# Shaping a nanobody against a DUF3293 protein

The target is a DUF3293 domain-containing protein from Roseobacteraceae, possibly just one domain of it.

Target sequence: MDPSDVSSEKVAAYEATHYQVGSGTDAFVMRVGKFSANLNALFERNEKDCAIFITAFNPLGETQGIEANEEAQSRLYEQLCAITEVVIEGVGADPTGAWPPEASYLALGVDQKMAEHLGRSFRQDVVLWAGADAVPRLLFLR

Starting nanobody sequence: DVQLQESGGGLVQAGGSLRLSCAASGSTLGDIAAGWWRQAPGKEREFVARIFLAEEIQLADSVKGRFTISIDSAENTLALQMNRLKPEDTAVYYCFAVDGDLYWGQGTQVTVSS

Predicted complex (target, then binder):
Amino acid sequence: MDPSDVSSEKVAAYEATHYQVGSGTDAFVMRVGKFSANLNALFERNEKDCAIFITAFNPLGETQGIEANEEAQSRLYEQLCAITEVVIEGVGADPTGAWPPEASYLALGVDQKMAEHLGRSFRQDVVLWAGADAVPRLLFLR
Amino acid sequence: DVQLQESGGGLVQAGGSLRLSCAASGSTLGDIAAGWWRQAPGKEREFVARIFLAEEIQLADSVKGRFTISIDSAENTLALQMNRLKPEDTAVYYCFAVDGDLYWGQGTQVTVSS
């Protein structure tokens, strides 16, 4: 596979993914291409109009060890917390259970250019991004 | 390796102005995200402002209309212009930059007296 290409199978997997935000009874799920009333409420409450959902796990889509993933995730968290006030833990989950959940973060106030920059810095194939319409979409980075 | 050095802090009367500067080496500020956080004694750090690609700006609500953030590309410095200062703006101000990793300055004290 060309490292610059994301296969249609991977795209379908991303589109089927449940992007879980928060934990417990206040948690909500986002889906690619679907309006998220909960995300919209977060935007209004925090006076933001965009968000990234991103993981530092498995750069280039290649599985790596738990320690490396946690170190990368820690670096990601620190950077997100420096550039925005609103960072919430999240999880990218396969509703069928075909692959393990990936720890992620939702960060508000990250415009599309910055989201692309962060995604490339952490060598991710795709990040999820939503603008003011609160409709998450895939940003393909390779 | 990125190094950041703040300057411009000091004592100022309420209603006055200060301009903070953050000189960077090892990175070009206009190509990355950089900004300011502050911490008052006994309080958690608080976001102040950030700028990305020298043009995408966010400010904390508490400073909108009073503070301006900018980059001087020729000097490779980040600036925070602080106007109409209030006693609650008293804090140590830290600049940061994100260039593959997160880098912090050592901080500069701003004290606003009533």

The target site spans a helix carrying Arg75, Glu78, Gln79, Ala82 and Ile83, another carrying Lys113, Met114 and His117, and loop residues including Glu85, Gly109 and Asp111. The binder's CDR3 meets the first helix and its CDR2 the second, while framework residues Trp37 and Phe47 touch target Ala82 and Glu85. Numbering is sequential along each chain and follows no antibody scheme.

All structures and effects on binding here are computed, not measured. Each variant is made from, and compared with, the parent: the best design so far.

## CDR2 and CDR3 along the helices

Problem: What happens with F52T in CDR2, plus F96I and G100Y in CDR3?

Solution: The variant ranks worse and yields no reliable binding pose. In the parent, binder Phe52 covers target Lys113, Met114 and His117, Phe96 rests on Ala82 and Ile83, and the Gly100 backbone hydrogen-bonds to Gln79. Removing two rings may cost packing, but the three effects cannot be separated.

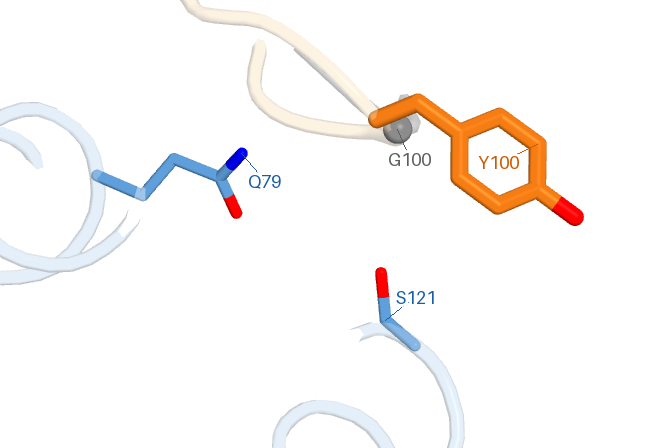
G100Y overlaid on the parent's pose near target Gln79 and Ser121, with the old residue gray, the new one orange and target residues blue. These views use one predicted model apiece and draw its polar contacts as dashes; the text counts only contacts that most of the models share.

Problem: Can lysine stand in for the binder's CDR2 arginine, in R50K?

Solution: This is predicted to impair binding, and the pose becomes uncertain. Arg50 hydrogen-bonds to the backbone of target Ile83 and Gly109 and packs against Ile83 and Met114. Lysine keeps the charge but probably cannot bridge both backbone sites as the broad guanidinium group does.

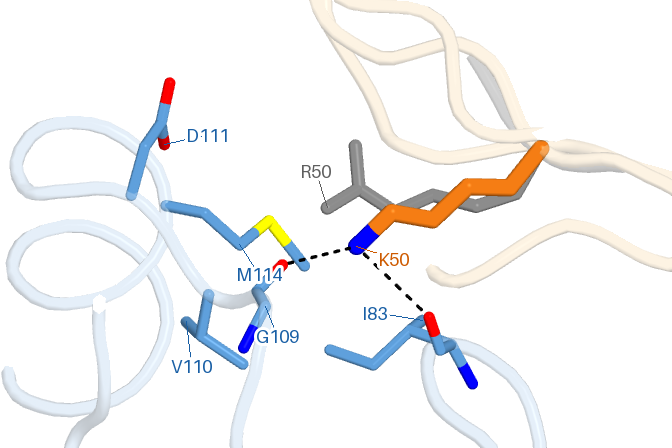
R50K beside target Ile83, Gly109, Asp111 and Met114.

Problem: How does shortening a CDR3 side chain with L102V affect the design?

Solution: The variant scores far above the parent and replaces it. Binder Val102 keeps leucine's contacts with target Glu78 and Ala82 and adds Gln79, while binder Phe47 gains contact with target Thr84. The compact side chain may let the helix settle closer.

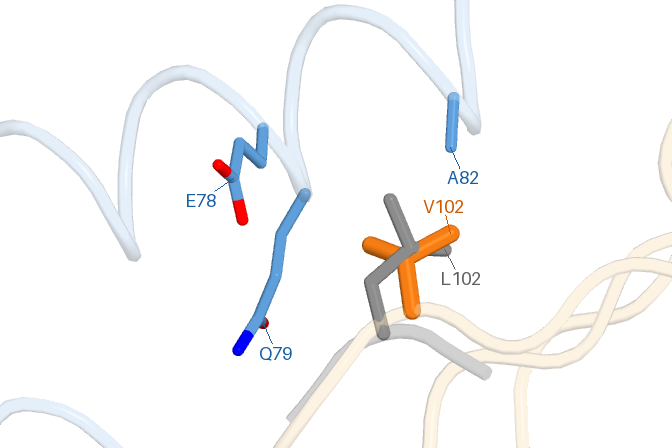
L102V beside target Glu78, Gln79 and Ala82.

Problem: What follows from combining F52L, V98I and G100F?

Solution: The combination is predicted to bind better and becomes the parent. Binder Leu52 retains target Met114 and His117 but loses Lys113 in this model, and Ile98 stays on Gln79. Phe100 keeps the backbone hydrogen bond to Gln79, adds one to Arg75 and packs against that arginine.

Elsewhere, binder Phe47 trades its Thr84 contact for a backbone hydrogen bond to target Glu85, Glu55 loses its salt bridge to target Lys113, and Glu56 stops packing on target Asp111. The gain belongs to the three mutations jointly.

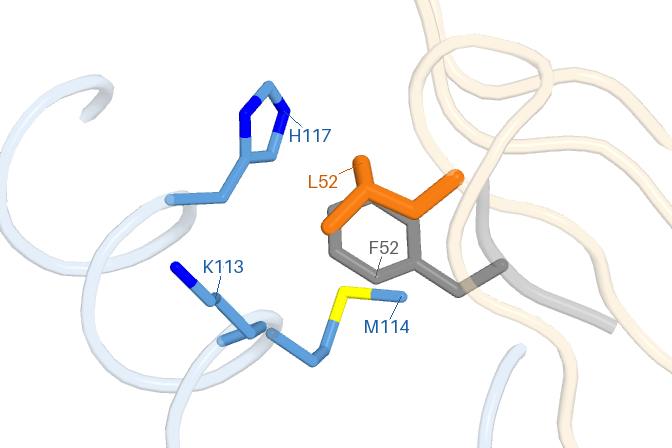
F52L beside target Lys113, Met114 and His117.

## The flanks at Lys113 and Arg75

Problem: How do L52I and L53I in CDR2 fare alongside V102P in CDR3?

Solution: They rank far worse, with no dependable pose. Binder Leu52 packs on target Met114 and His117, Leu53 only grazes His117, and Val102 sits on the other helix. Isoleucine branches nearer the backbone than leucine, and proline removes a backbone hydrogen-bond donor, so either could disturb the fit.

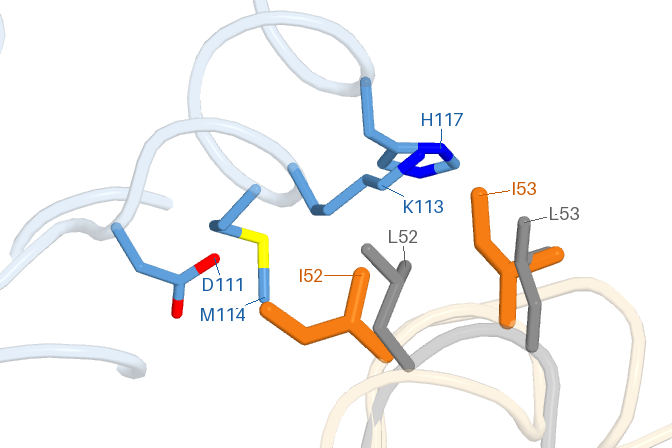
L52I and L53I overlaid on the parent's pose near target Lys113, Met114 and His117.

Problem: What about the polar substitutions L52R, F100K and D101S?

Solution: Predicted binding is far worse, and the complex cannot be modelled with confidence. Binder Arg52 would put a charge on the Met114 patch near target Lys113, and Lys100 would face target Arg75. Repulsion is plausible at both places, whereas Asp101 had only a marginal contact with Arg75 to lose.

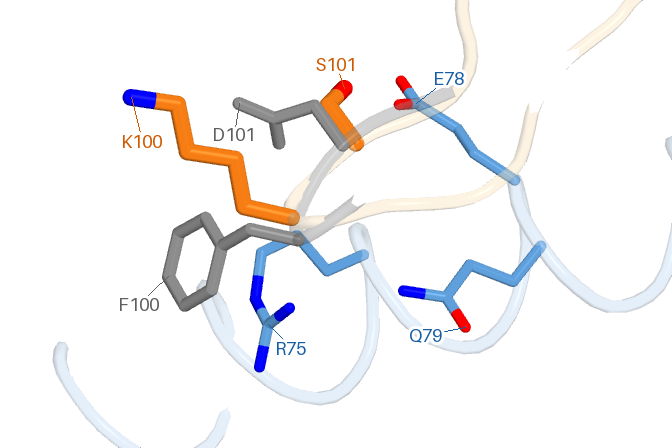
F100K and D101S overlaid on the parent's pose near target Arg75, Glu78 and Gln79.

Problem: What does F100L, swapping a ring for an aliphatic side chain, do on its own?

Solution: It scores far below the parent. Binder Leu100 keeps the backbone hydrogen bond to target Gln79 but loses both the bond to Arg75 and the packing against it. A flat ring may suit arginine better than leucine does, though that need not explain the whole drop.

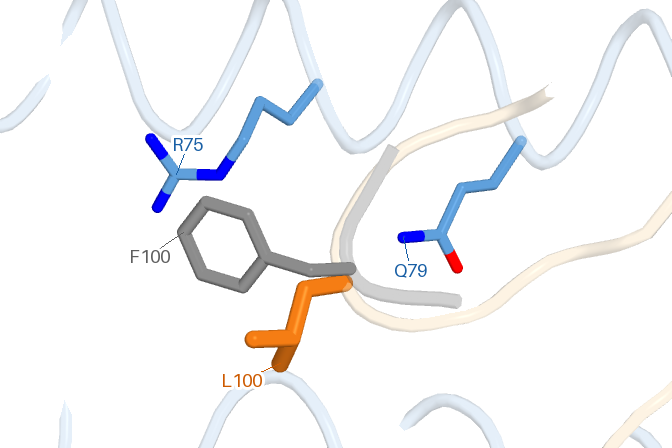
F100L beside target Arg75 and Gln79.

Problem: In CDR2, what is the effect of E56H?

Solution: The mutation is predicted to improve binding and is carried forward. Binder Glu56 packs on target Lys113 but lies close to the like-charged Asp111. Histidine keeps the packing without the negative charge, which probably eases repulsion. Framework Arg45 also gains a hydrogen bond to the backbone of target Cys81.

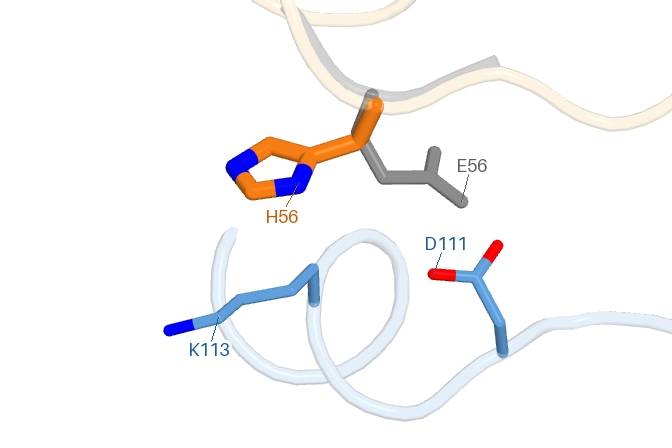
E56H beside target Asp111 and Lys113.

Problem: What if F100G removes that CDR3 side chain altogether?

Solution: The variant ranks about level, so the parent stays. Binder Gly100 still bonds to target Gln79 but loses Arg75, while binder Gln58 gains a hydrogen bond to the Gly109 backbone. The Arg75 contacts are therefore dispensable here, and their loss alone does not explain the leucine result. Glycine's flexibility may help, although the parents also differ at position 56.

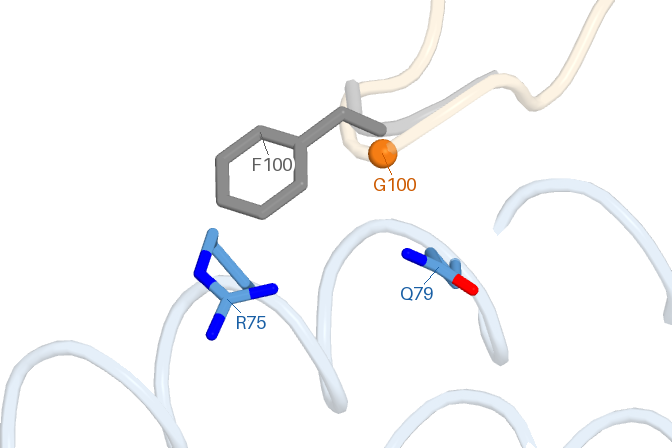
F100G beside target Arg75 and Gln79.

## Around Met114 and Ala82

Problem: How does the binder respond to R50Q, L52V and I98F?

Solution: It is predicted to bind far worse, and no convincing pose emerges. In this parent, binder Arg50 adds a salt bridge with target Asp111 to its backbone bonds, and glutamine cannot supply that charge. Valine shortens the side chain spanning target Lys113, Met114 and His117, while phenylalanine may crowd Gln79 and Ala82. Any of these could contribute.

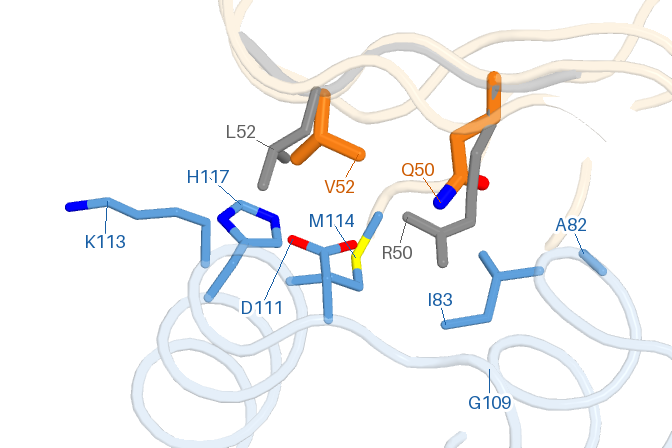
R50Q and L52V overlaid on the parent's pose near target Ile83, Gly109, Asp111 and Met114.

Problem: Where does the combination of A33V, H56D and V102A land?

Solution: It scores about the same as the parent and is not kept. In CDR1, binder Val33 packs on target Met114, which alanine hardly reached. However, Asp56 returns a negative charge beside target Asp111, Ala102 merely brushes Glu78, and binder Arg45 loses its bond to Cys81. Gains and losses may cancel.

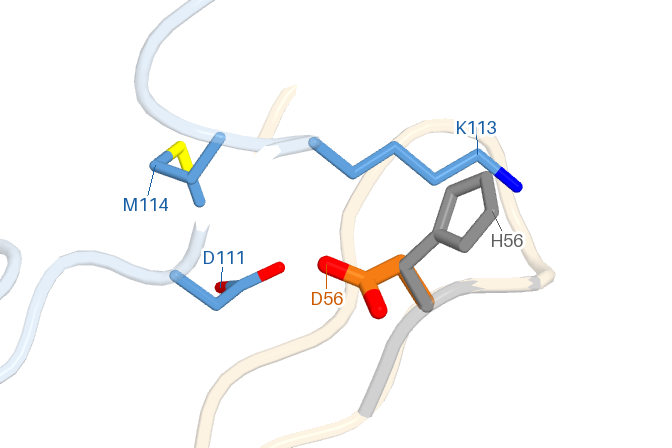
H56D beside target Asp111, Lys113 and Met114.

Problem: What happens when A33V is instead joined by G30S and D31E, all in CDR1?

Solution: This variant ranks better and becomes the parent. Binder Val33 again packs on target Met114, while positions 30 and 31 make no stable target contact before or after. The added nonpolar packing is the likeliest explanation, but the other mutations could act through loop shape.

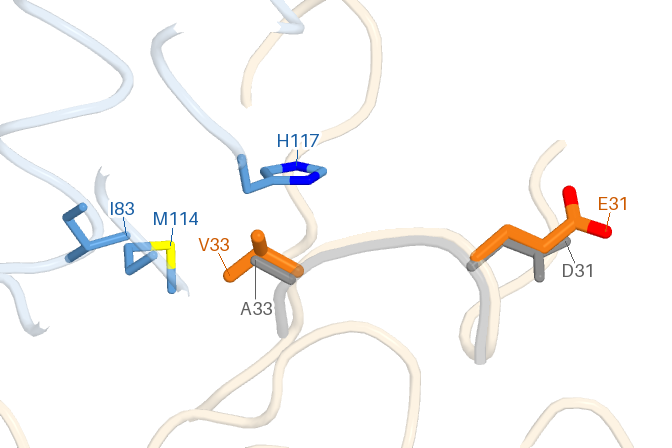
A33V and D31E with target Ile83, Met114 and His117.

Problem: What comes of L52I with D99Y and V102A?

Solution: The set ranks far worse and has no trustworthy pose. It alters binder Leu52's fit against target Lys113, Met114 and His117, adds bulk where Asp99 scarcely meets Gln79, and trims Val102. Since Ala102 appeared in a level variant, suspicion leans toward the other two mutations.

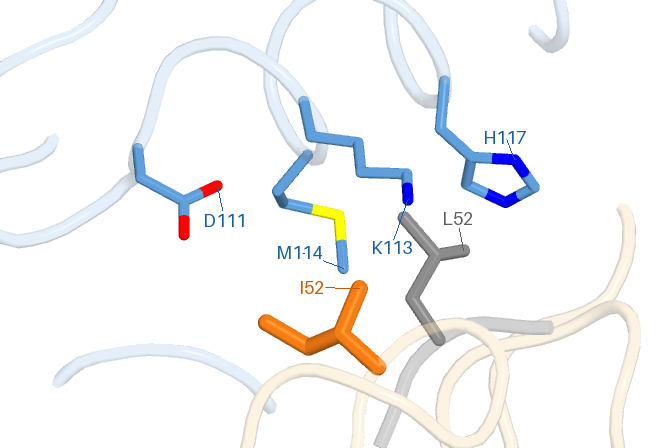
L52I overlaid on the parent's pose near target Lys113, Met114 and His117.

Problem: How do L52V, F96Y and F100L perform together?

Solution: They score far below the parent. Binder Val52 retains only target His117, Tyr96 stays on Ala82, and Leu100 again loses Arg75. Binder Phe47 also loses target Glu85, and Arg50 its bond to Gly109. New contacts from binder Val33 to His117 and from His56 to Asp111, including a hydrogen bond, do not compensate. F100L was costly alone, so the others' share is unclear.

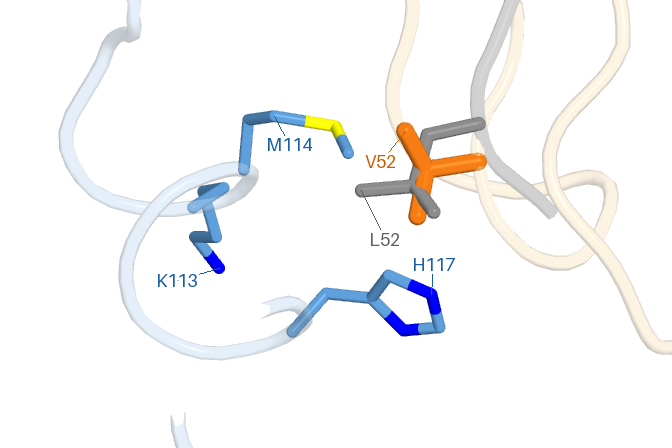
L52V beside target Lys113, Met114 and His117.

Problem: What is the result of R50V, D99S and F100M?

Solution: The variant is predicted to bind worse. Binder Val50 still touches target Met114 but gives up Ile83 and both backbone hydrogen bonds. Met100 loses Arg75, and Ser99, like aspartate, only skims Gln79. Binder Phe47 picks up target Ile83 and His56 bonds to Asp111, apparently too little to offset the losses.

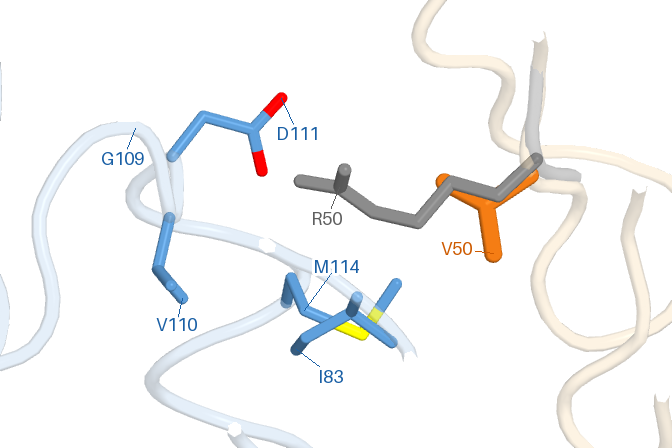
R50V beside target Ile83, Gly109, Asp111 and Met114.

Problem: What if CDR3 gains hydroxyl groups through F96S, I98Y and V102S?

Solution: This ranks far worse, leaving the pose unresolved. Binder Phe96, Ile98 and Val102 all pack on target Ala82, and the latter two also on Gln79. Two small polar serines and a bulky tyrosine probably break up this nonpolar cluster.

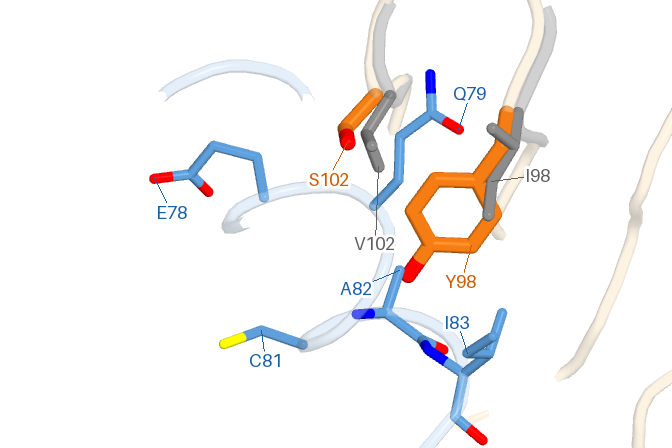
I98Y and V102S overlaid on the parent's pose near target Glu78, Gln79, Ala82 and Ile83.

## The whole interface

The best design carries G30S, D31E, A33V, F52L, E56H, V98I, G100F and L102V. It ranks far better than the start, and its interface is predicted with confidence.

Final sequence: DVQLQESGGGLVQAGGSLRLSCAASGSTLSEIVAGWWRQAPGKEREFVARILLAEHIQLADSVKGRFTISIDSAENTLALQMNRLKPEDTAVYYCFAIDFDVYWGQGTQVTVSS

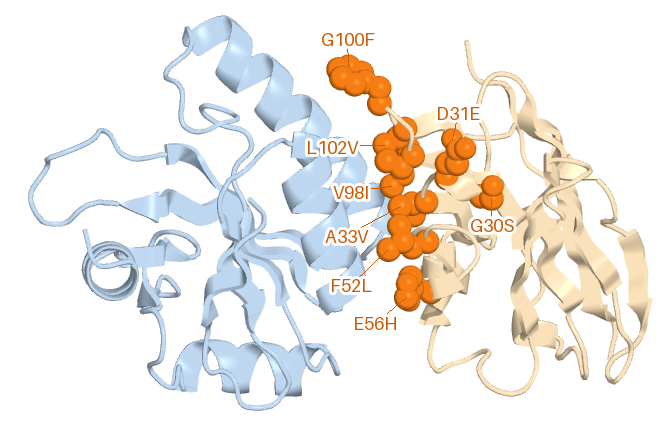
The final complex, with the target pale blue, the binder pale orange and side chains that differ from the start as orange spheres.

The predictions favor a nonpolar cluster around target Ala82, built from binder Trp37, Phe96, Ile98, Val102 and Trp104, with Phe47 alongside on target Glu85. Compact valine at 102 has the clearest support. Binder position 50 favors arginine, which reaches the backbone of target Ile83 and Gly109; even lysine falls short.

Against target Met114, the best-ranked design uses binder Val33 and Leu52. Beside target Asp111, histidine at binder position 56 is preferred to glutamate. At position 100, phenylalanine and glycine both serve, each keeping the backbone bond to target Gln79.

The predictions argue against replacing Arg50 or placing leucine at 100. More tentatively, because these mutations came in groups, they disfavor threonine, valine, isoleucine or arginine at 52, and polar or bulky replacements in the cluster around target Ala82.